Substitutions in a minibinder directed at Fucolectin-1

The starting design was a 91-residue minibinder that set its third and fourth helices against a surface formed mostly by loops of Fucolectin-1, from oysters (Ostreidae). All structures and binding effects described here were predicted by computation, not measured.

Target sequence: MEKVLCLMTEKDGVVAVDAWSCPQVSKEHEDEKSRKKPEPNIALKKPAKQSTTYSWAGESSPASLAVDGNNGTDFVVDKCSCTKGGDTNPWWLVDLQAVYHIDYVRIFNRGMDKWGADVANRLRDVTVTVGMTESDVSTPCGVFAGPGTLSQVVDIYCPNTLPMGRFVKISKTTDFLTLCEVEVFGYPDQ

Starting design: QQHHMNFKEMRAEFKKNKKEYKKAIKEGGFQAFIKALAQKDPNMGKTAQHGKKHMGHPEKMSEKHINSFLDDFEKALKRLEKMEEAAQQQQ

Predicted complex (target, then binder):
């Protein structure tokens, strides 16, 4: 078994070791297991859907904007996916096109835009679920209570059982589900 | 009198009277801006509508933010004008 240590990654780029910190994983063999690297972002450019699609002045904010690889958080400049006002049970869904054991989901929350808007706190009471079929994406992964902050990068971890799924869904109970980018990390089922 | 402007007419009206729309947003925020547009033509108001929560900007925007928004709104009208012209050629 190749040895992997739980190390902090510095943003100054000195070491190419993941920032998988292990304060909740106390034993070294558990540290080695928790330091297993998932695949790179498996959601990138994958098919996505959402419950409703916000639009303004002829410009829409479809689900695909959350997986286009642009993790900028200025809604006006960078574009983000967004559901409609009045959709009080919005959801966003990605088809990973293969079965994975899902480790965690990363959300890039909306920052302040060039018009000076600050609605970062709309990201709250967020639930992530995983499923094998588009119609049944109900296996729990994790939650984020929020409220979100400007340009916050939120990592939502699934249970250590690493639920299997092809689909990942993000949902909440207030309108305007806004996702500037969504990244999904996990391990292939084969 | 209800005149339903097309997007070319809306862009011309907005450019011609941009000072008045800027005054409206400065004095009464986004709601006053939409109201001023709608008083000229309901379609102008509808084009700017759908965003008081989405835009999330404060009731009073800074001068820099107002100018940036007004420029982008004019660009949006131009984009819509081109889309409308293209759709009309697809008869």
């Amino acid at each position: 078994m190749e040895k992997v240590l739980c190390l902090m990654t510095e943003k100054d780029g000195v070491v190419a070791v993941d920032a998988w910190s292990c304060p909740q994983v106390s034993k070294e063999h558990e540290d080695e297991k928790s330091r297993k690297k998932p695949e790179p972002n498996i959601a990138l450019k994958k098919p996505a859907k959402q419950s409703t699609t916000y639009s303004w002045a002829g410009e829409s904010s479809p689900a695909s904007l959350a997986v286009d690889g642009n993790n900028g958080t200025d809604f006006v400049v960078d574009k983000c996916s967004c559901t409609k006002g009045g959709d009080t049970n919005p959801w966003w869904l990605v088809d990973l096109q293969a079965v994975y054991h899902i480790d965690y989901v990363r959300i890039f929350n909306r920052g302040m835009d060039k018009w000076g808007a600050d609605v970062a706190n709309r990201l709250r009471d967020v639930t992530v679920t995983v499923g094998m079929t588009e119609s049944d994406v109900s296996t729990p992964c994790g939650v984020f209570a929020g409220p979100g902050t400007l340009s916050q990068v939120v990592d939502i971890y699934c249970p250590n059982t690493l639920p299997m799924g092809r689909f990942v869904k993000i949902s909440k109970t207030t309108d305007f589900l806004t996702l500037c980018e969504v990244e999904v990390f996990g391990y292939p089922d084969q | 009198q209800q005149h339903h402007m097309n997007f070319k007419e809306m862009r011309a009206e907005f450019k011609k009277n941009k000072k008045e729309y800027k005054k409206a947003i400065k004095e009464g925020g986004f709601q006053a801006f939409i109201k001023a547009l709608a008083q000229k033509d309901p379609n102008m108001g509808k084009t700017a509508q759908h965003g008081k929560k989405h835009m999330g900007h404060p009731e009073k925007m800074s001068e820099k933010h107002i100018n940036s928004f007004l420029d982008d709104f004019e660009k949006a009208l131009k984009r819509l004008e081109k889309m409308e012209e293209a759709a009309q050629q697809q008869q």

Binder residues gathered around two target tryptophans, Trp56 and Trp115. Helix 3 also reached the target's Tyr54, Arg122 and Phe176, while helix 4 formed salt bridges with its Lys114 and Glu59.

The first variant had glutamate in place of Arg79, a helix 4 residue that formed the salt bridge with target Glu59 and a hydrogen bond to the backbone of Ala57. Predicted binding was reduced, and the starting design was retained. The variant could not be placed reliably on the target, but repulsion between the new carboxylate and Glu59 was a plausible cause.

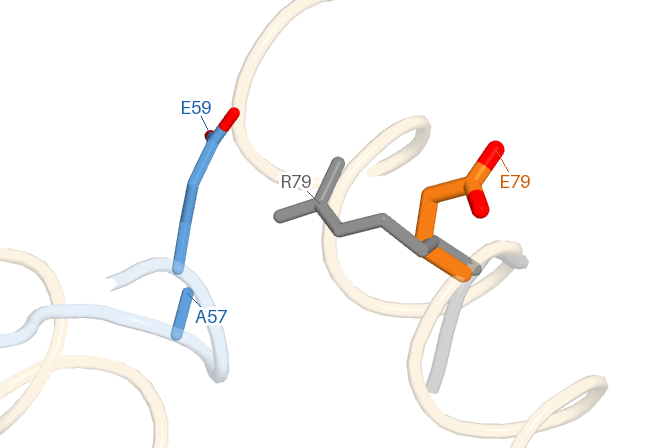
Glutamate in place of Arg79, overlaid on the earlier pose near target Ala57 and Glu59, with the old side chain gray, the new one orange and target residues blue. Throughout, dashed lines are the polar contacts of just the one model drawn; a bond that most other predictions lack is treated as absent in the text.

Leucine was next put in place of Gly51, which lay in helix 3 without a steady target contact. This variant was predicted to bind better and became the best design so far. Leu51 touched both target tryptophans, suggesting that it filled a hydrophobic space that glycine had left empty. Target Trp56 also exchanged contacts with binder Ala48, Met55 and Phe69 for ones with Thr47 and Ala76, and binder His54 gained a hydrogen bond to target Arg110.

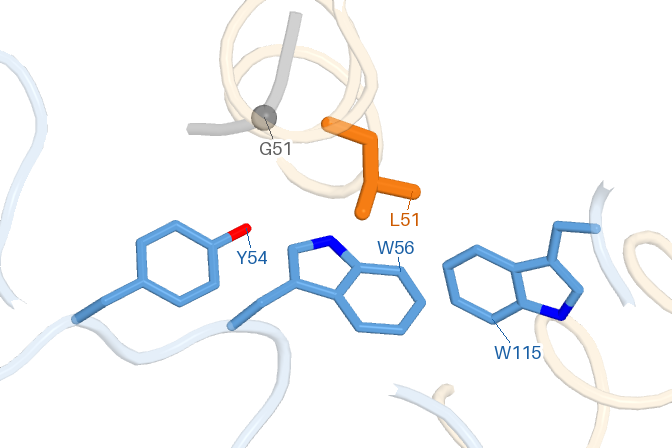
Leucine in place of Gly51, with target Tyr54, Trp56 and Trp115.

On that background, leucine in place of Thr47 was combined with alanine in place of His65. Thr47, in helix 3, had a backbone hydrogen bond with target Trp56, and His65, in helix 4, rested against target Trp115 and Gly116. Predicted binding was greatly improved, and both substitutions were carried forward. Leu47 kept the hydrogen bond and lay against target Trp56 and Ala57, while Ala65 still touched Trp115. Added nonpolar contact or relief of crowding could have contributed, but the substitutions were not tested separately.

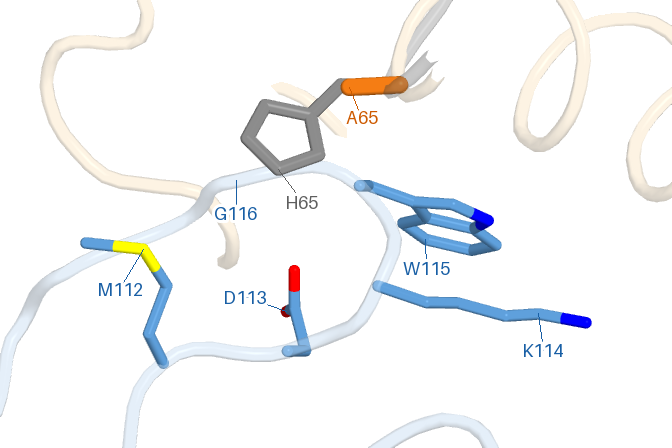
Alanine in place of His65, with the target segment from Met112 to Gly116.

Another variant had glutamate in place of Ala76, which met target Trp56 from helix 4. It was much less likely to bind, by the model, and was dropped. No dependable complex emerged, possibly because a space suited to a methyl group beside the indole ring could not accommodate a longer, charged side chain.

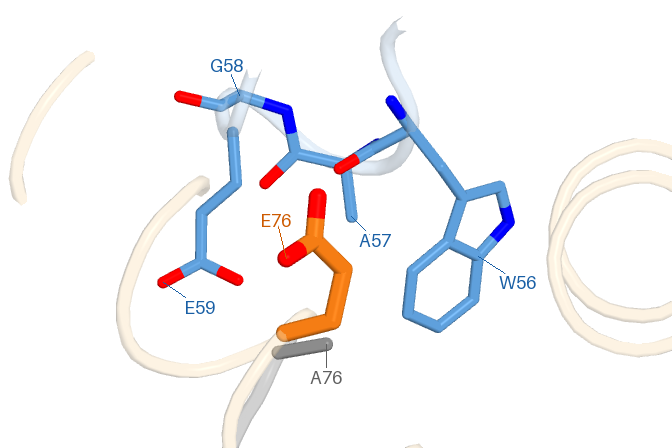
Glutamate in place of Ala76, overlaid on the earlier pose beside target Trp56 to Glu59.

Aspartate in place of Phe73 was paired with leucine in place of Arg79. These helix 4 positions had contacted the same target loop, Phe73 at Trp56 and Arg79 at Ala57 and Glu59. The pair was predicted to diminish binding sharply and was not kept. The binder's position became uncertain. Putting a charge beside the tryptophan and removing a salt bridge could each have been costly.

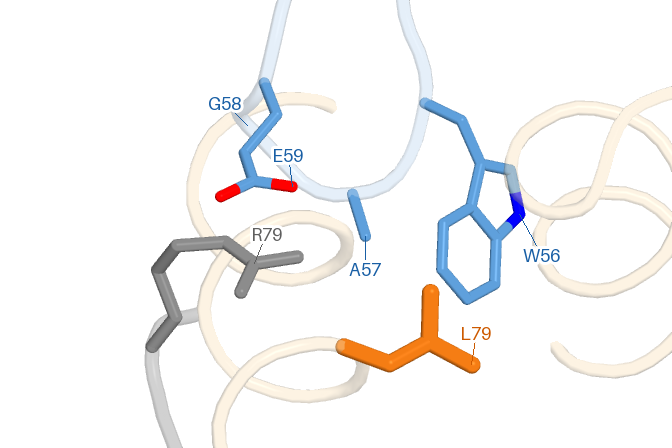
Leucine in place of Arg79, overlaid on the earlier pose beside target Trp56 to Glu59.

The next variant carried leucine in place of Asp72 and glycine in place of Phe73. Asp72 had formed a salt bridge with target Lys114 and a hydrogen bond with Trp115, while Phe73 leaned on target Trp56. Predicted binding was greatly reduced, and the variant was set aside. The model gave no trustworthy arrangement to inspect. Leucine could supply neither polar interaction, and glycine removed an aromatic ring and may have loosened helix 4, so either could have been responsible.

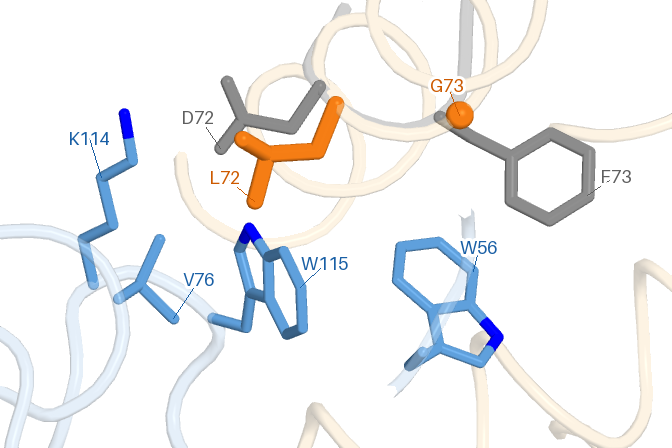
Leucine in place of Asp72 and glycine in place of Phe73, overlaid on the earlier pose with target Trp56, Val76, Lys114 and Trp115.

Leucine was then tried in place of Phe69, a helix 4 residue lying against target Trp115. Predicted binding was essentially unchanged, and phenylalanine stayed. Leu69 preserved the contact, and binder Met55 gained one with target Ala117. Hydrophobic bulk apparently sufficed here without an aromatic ring.

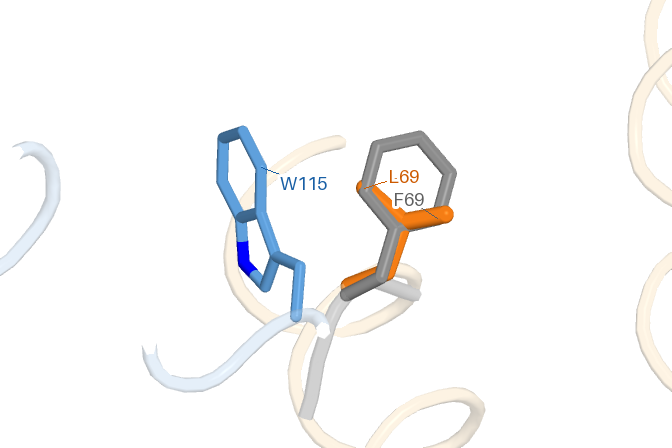
Leucine in place of Phe69, with target Trp115.

In helix 3, isoleucine in place of Lys53 was combined with leucine in place of His54. Both original residues touched target Phe176 and had backbone hydrogen bonds with Arg122. His54 also contacted target Tyr54 and Phe75 and hydrogen-bonded to Arg110. The variant was predicted to bind worse and was not adopted. These contacts survived except for the bond to Arg110, so the loss of histidine's polar ring may have mattered, as may the loss of lysine's charge.

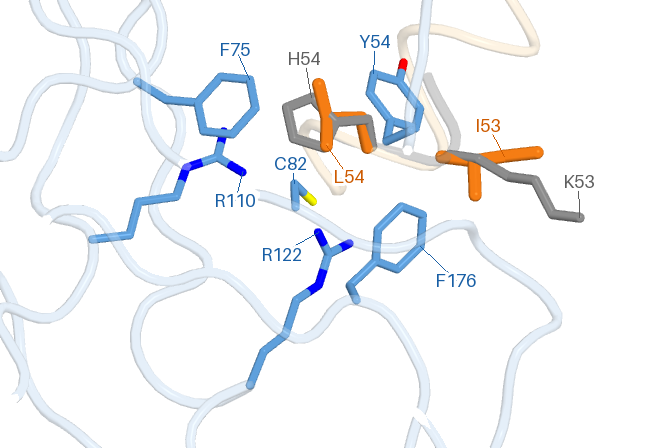
Isoleucine in place of Lys53 and leucine in place of His54, with target Tyr54, Phe75, Arg110, Arg122 and Phe176.

Leucine in place of His54 was also tested with lysine in place of Arg79, altering both the residue among the target's aromatic rings and the partner of its Glu59. Predicted binding was reduced, and neither substitution was retained. Leu54 had backbone hydrogen bonds with target Arg110 and Arg122 but no longer reached Phe176. Lys79 kept the salt bridge, while its hydrogen bond moved from the backbone of target Ala57 to that of Gly58. A poorer fit at either site could have explained the result.

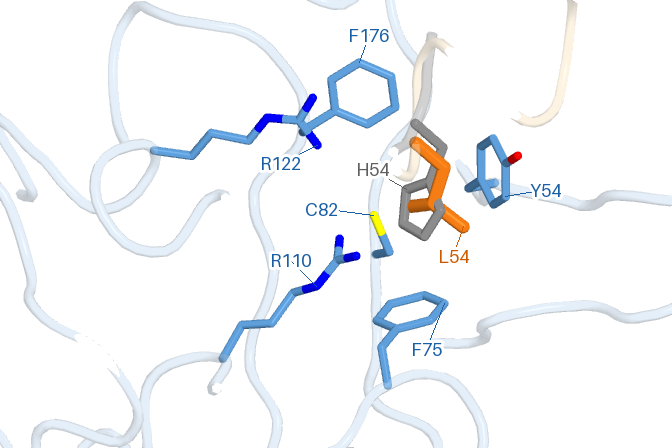
Leucine in place of His54, with target Tyr54, Phe75, Arg110, Arg122 and Phe176.

A further variant had phenylalanine in place of Leu51, which spanned the two target tryptophans, and glutamine in place of His54, the hydrogen-bond partner of target Arg110. It was predicted to bind far worse and was discarded. Phe51 still touched both tryptophans, and Gln54 kept its aromatic neighbors but lost the bond to Arg110, which instead formed a backbone hydrogen bond with binder Met55. These modest changes did not explain so large an effect, although a rigid ring may have fitted poorly at position 51.

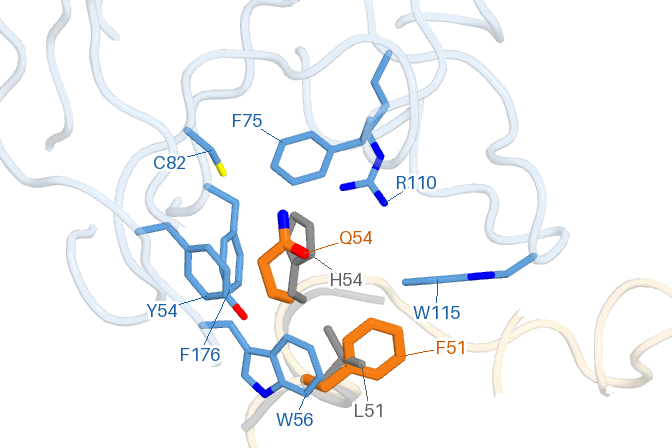
Phenylalanine in place of Leu51 and glutamine in place of His54, with target Tyr54, Trp56, Phe75, Arg110, Trp115 and Phe176.

Tyrosine in place of His54 changed only the residue lying among target Tyr54, Phe75, Arg110 and Phe176. By the model, this variant was less likely to bind, so histidine remained. The new tyrosine kept contact with target Tyr54, Arg122 and Phe176 but lost Phe75 and the hydrogen bond to Arg110. Together with the leucine and glutamine variants, this suggested that the site favored a compact, polar ring.

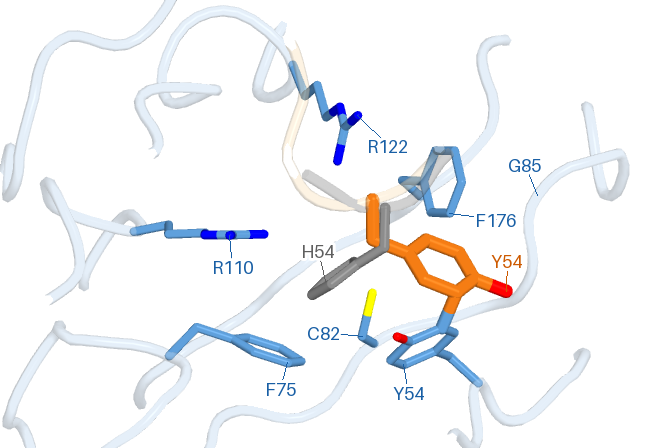
Tyrosine in place of binder His54, with target Tyr54, Phe75, Arg110, Arg122 and Phe176.

Methionine in place of His57 was then introduced with aspartate in place of Ser68. His57, in the loop between helices 3 and 4, had no consistent target contact, and Ser68, in helix 4, only grazed target Lys114 and Trp115. The pair was predicted to boost binding, and this became the best design so far. Met57 settled against Trp115 and Asp68 against Lys114, so added nonpolar contact, charge complementarity or both may have helped. Binder His50 also engaged target Tyr54 and Trp56. Meanwhile, binder Lys53 lost its bond to target Arg122, and His54 lost its contacts with target Phe75 and Arg110, suggesting that histidine's value did not rest on that hydrogen bond alone.

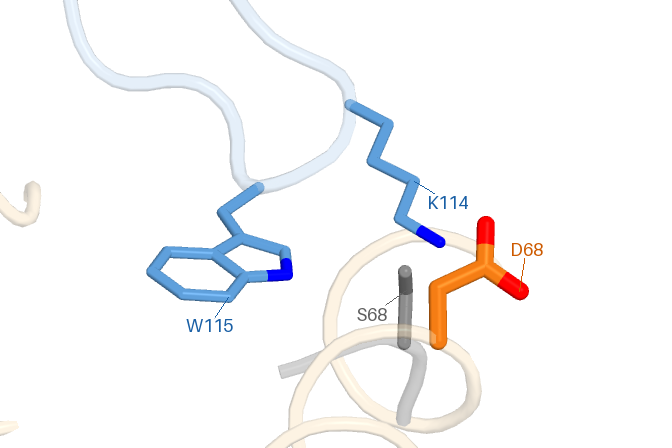
Aspartate in place of Ser68, with target Lys114 and Trp115.

Tryptophan was next put in place of Met57, the loop residue now resting on target Trp115. Predicted binding was reduced, and methionine was kept. Trp57 still touched Trp115, but binder His50 lost its hold on target Tyr54 and Trp56, even as some other helix 3 contacts returned. The bulkier ring may have shifted how that helix sat.

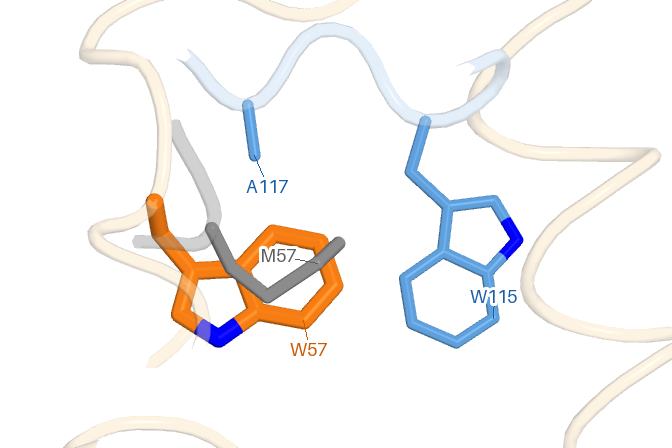
Tryptophan in place of Met57, with target Trp115 and Ala117.

Tyrosine in place of Leu47 was combined with leucine in place of Asp72. Leu47 had lain against target Trp56 and shared a backbone hydrogen bond with it, while Asp72 held target Lys114 and Trp115. The variant was predicted to bind much worse and was not pursued. Its placement on the target was unresolved. Crowding near Trp56 was one possible cause, and loss of the aspartate's polar interactions, as in the earlier Leu72 variant, was another.

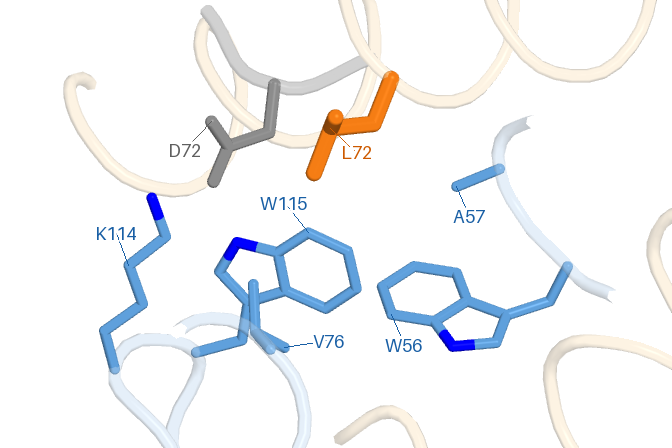
Leucine in place of Asp72, with target Trp56, Ala57, Val76, Lys114 and Trp115.

Valine was put in place of both His50 and Met55 in helix 3. His50 had hydrogen-bonded to target Tyr54 and touched Trp56, while Met55 contacted target Tyr54 and Phe75 and had a backbone hydrogen bond with Arg110. The substitutions were predicted to diminish binding and were not kept. Val50 only brushed Trp56, and Val55 retained the backbone bond but met target Trp115 instead of Tyr54 and Phe75. The valines were probably too short to cover that aromatic patch, though their separate effects were unknown.

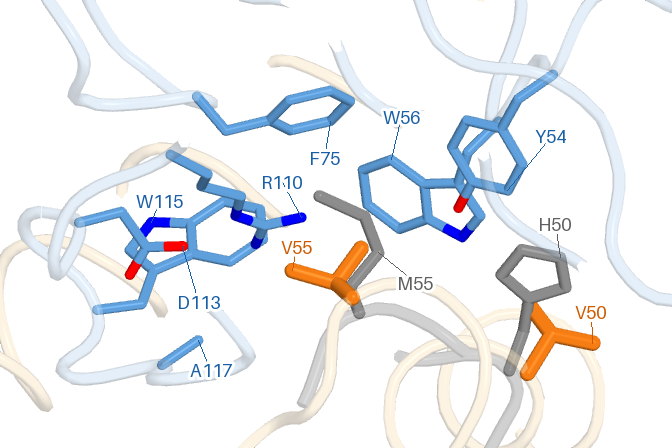
Valine in place of both His50 and Met55, with target Tyr54, Trp56, Phe75, Arg110 and Trp115.

The best design overall carried Leu47, Leu51, Met57, Ala65 and Asp68. It was predicted to bind far better than the starting design, and its interface was modelled with confidence.

Final design: QQHHMNFKEMRAEFKKNKKEYKKAIKEGGFQAFIKALAQKDPNMGKLAQHLKKHMGMPEKMSEKAINDFLDDFEKALKRLEKMEEAAQQQQ

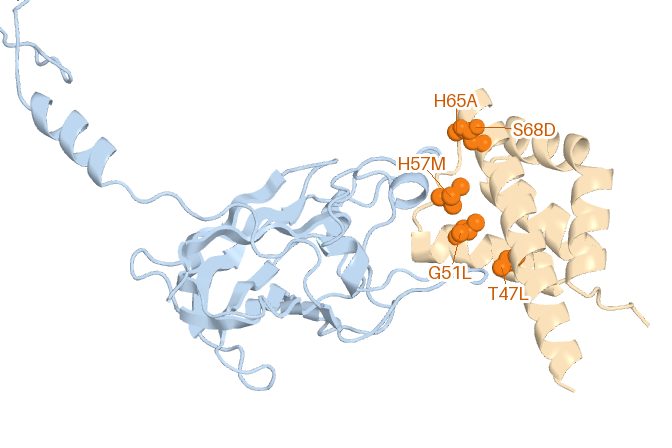
The whole final complex, with the target pale blue, the binder pale orange and side chains that differ from the start as orange spheres.

Overall, the predictions favored a binder that enclosed the target's two tryptophans in closely fitted nonpolar side chains. Binder Leu47, Phe73 and the small Ala76 surrounded Trp56, while Met57, Met61, Ala65 and Phe69 covered Trp115, with leucine serving about equally well at position 69. Leu51 bridged the two rings and was the only substitution shown to improve predicted binding on its own. Around this core, the favored design matched the target's charges, with Asp68 and Asp72 facing Lys114 and Arg79 facing Glu59. It also kept His50, His54 and Met55 against the patch around target Tyr54.

The predictions argued against glutamate at binder positions 76 and 79, tyrosine at 54 and tryptophan at 57. Less directly, paired substitutions cautioned against removing Asp72 or Phe73, placing aromatic rings at 47 or 51, and shortening the side chains at 50 and 55.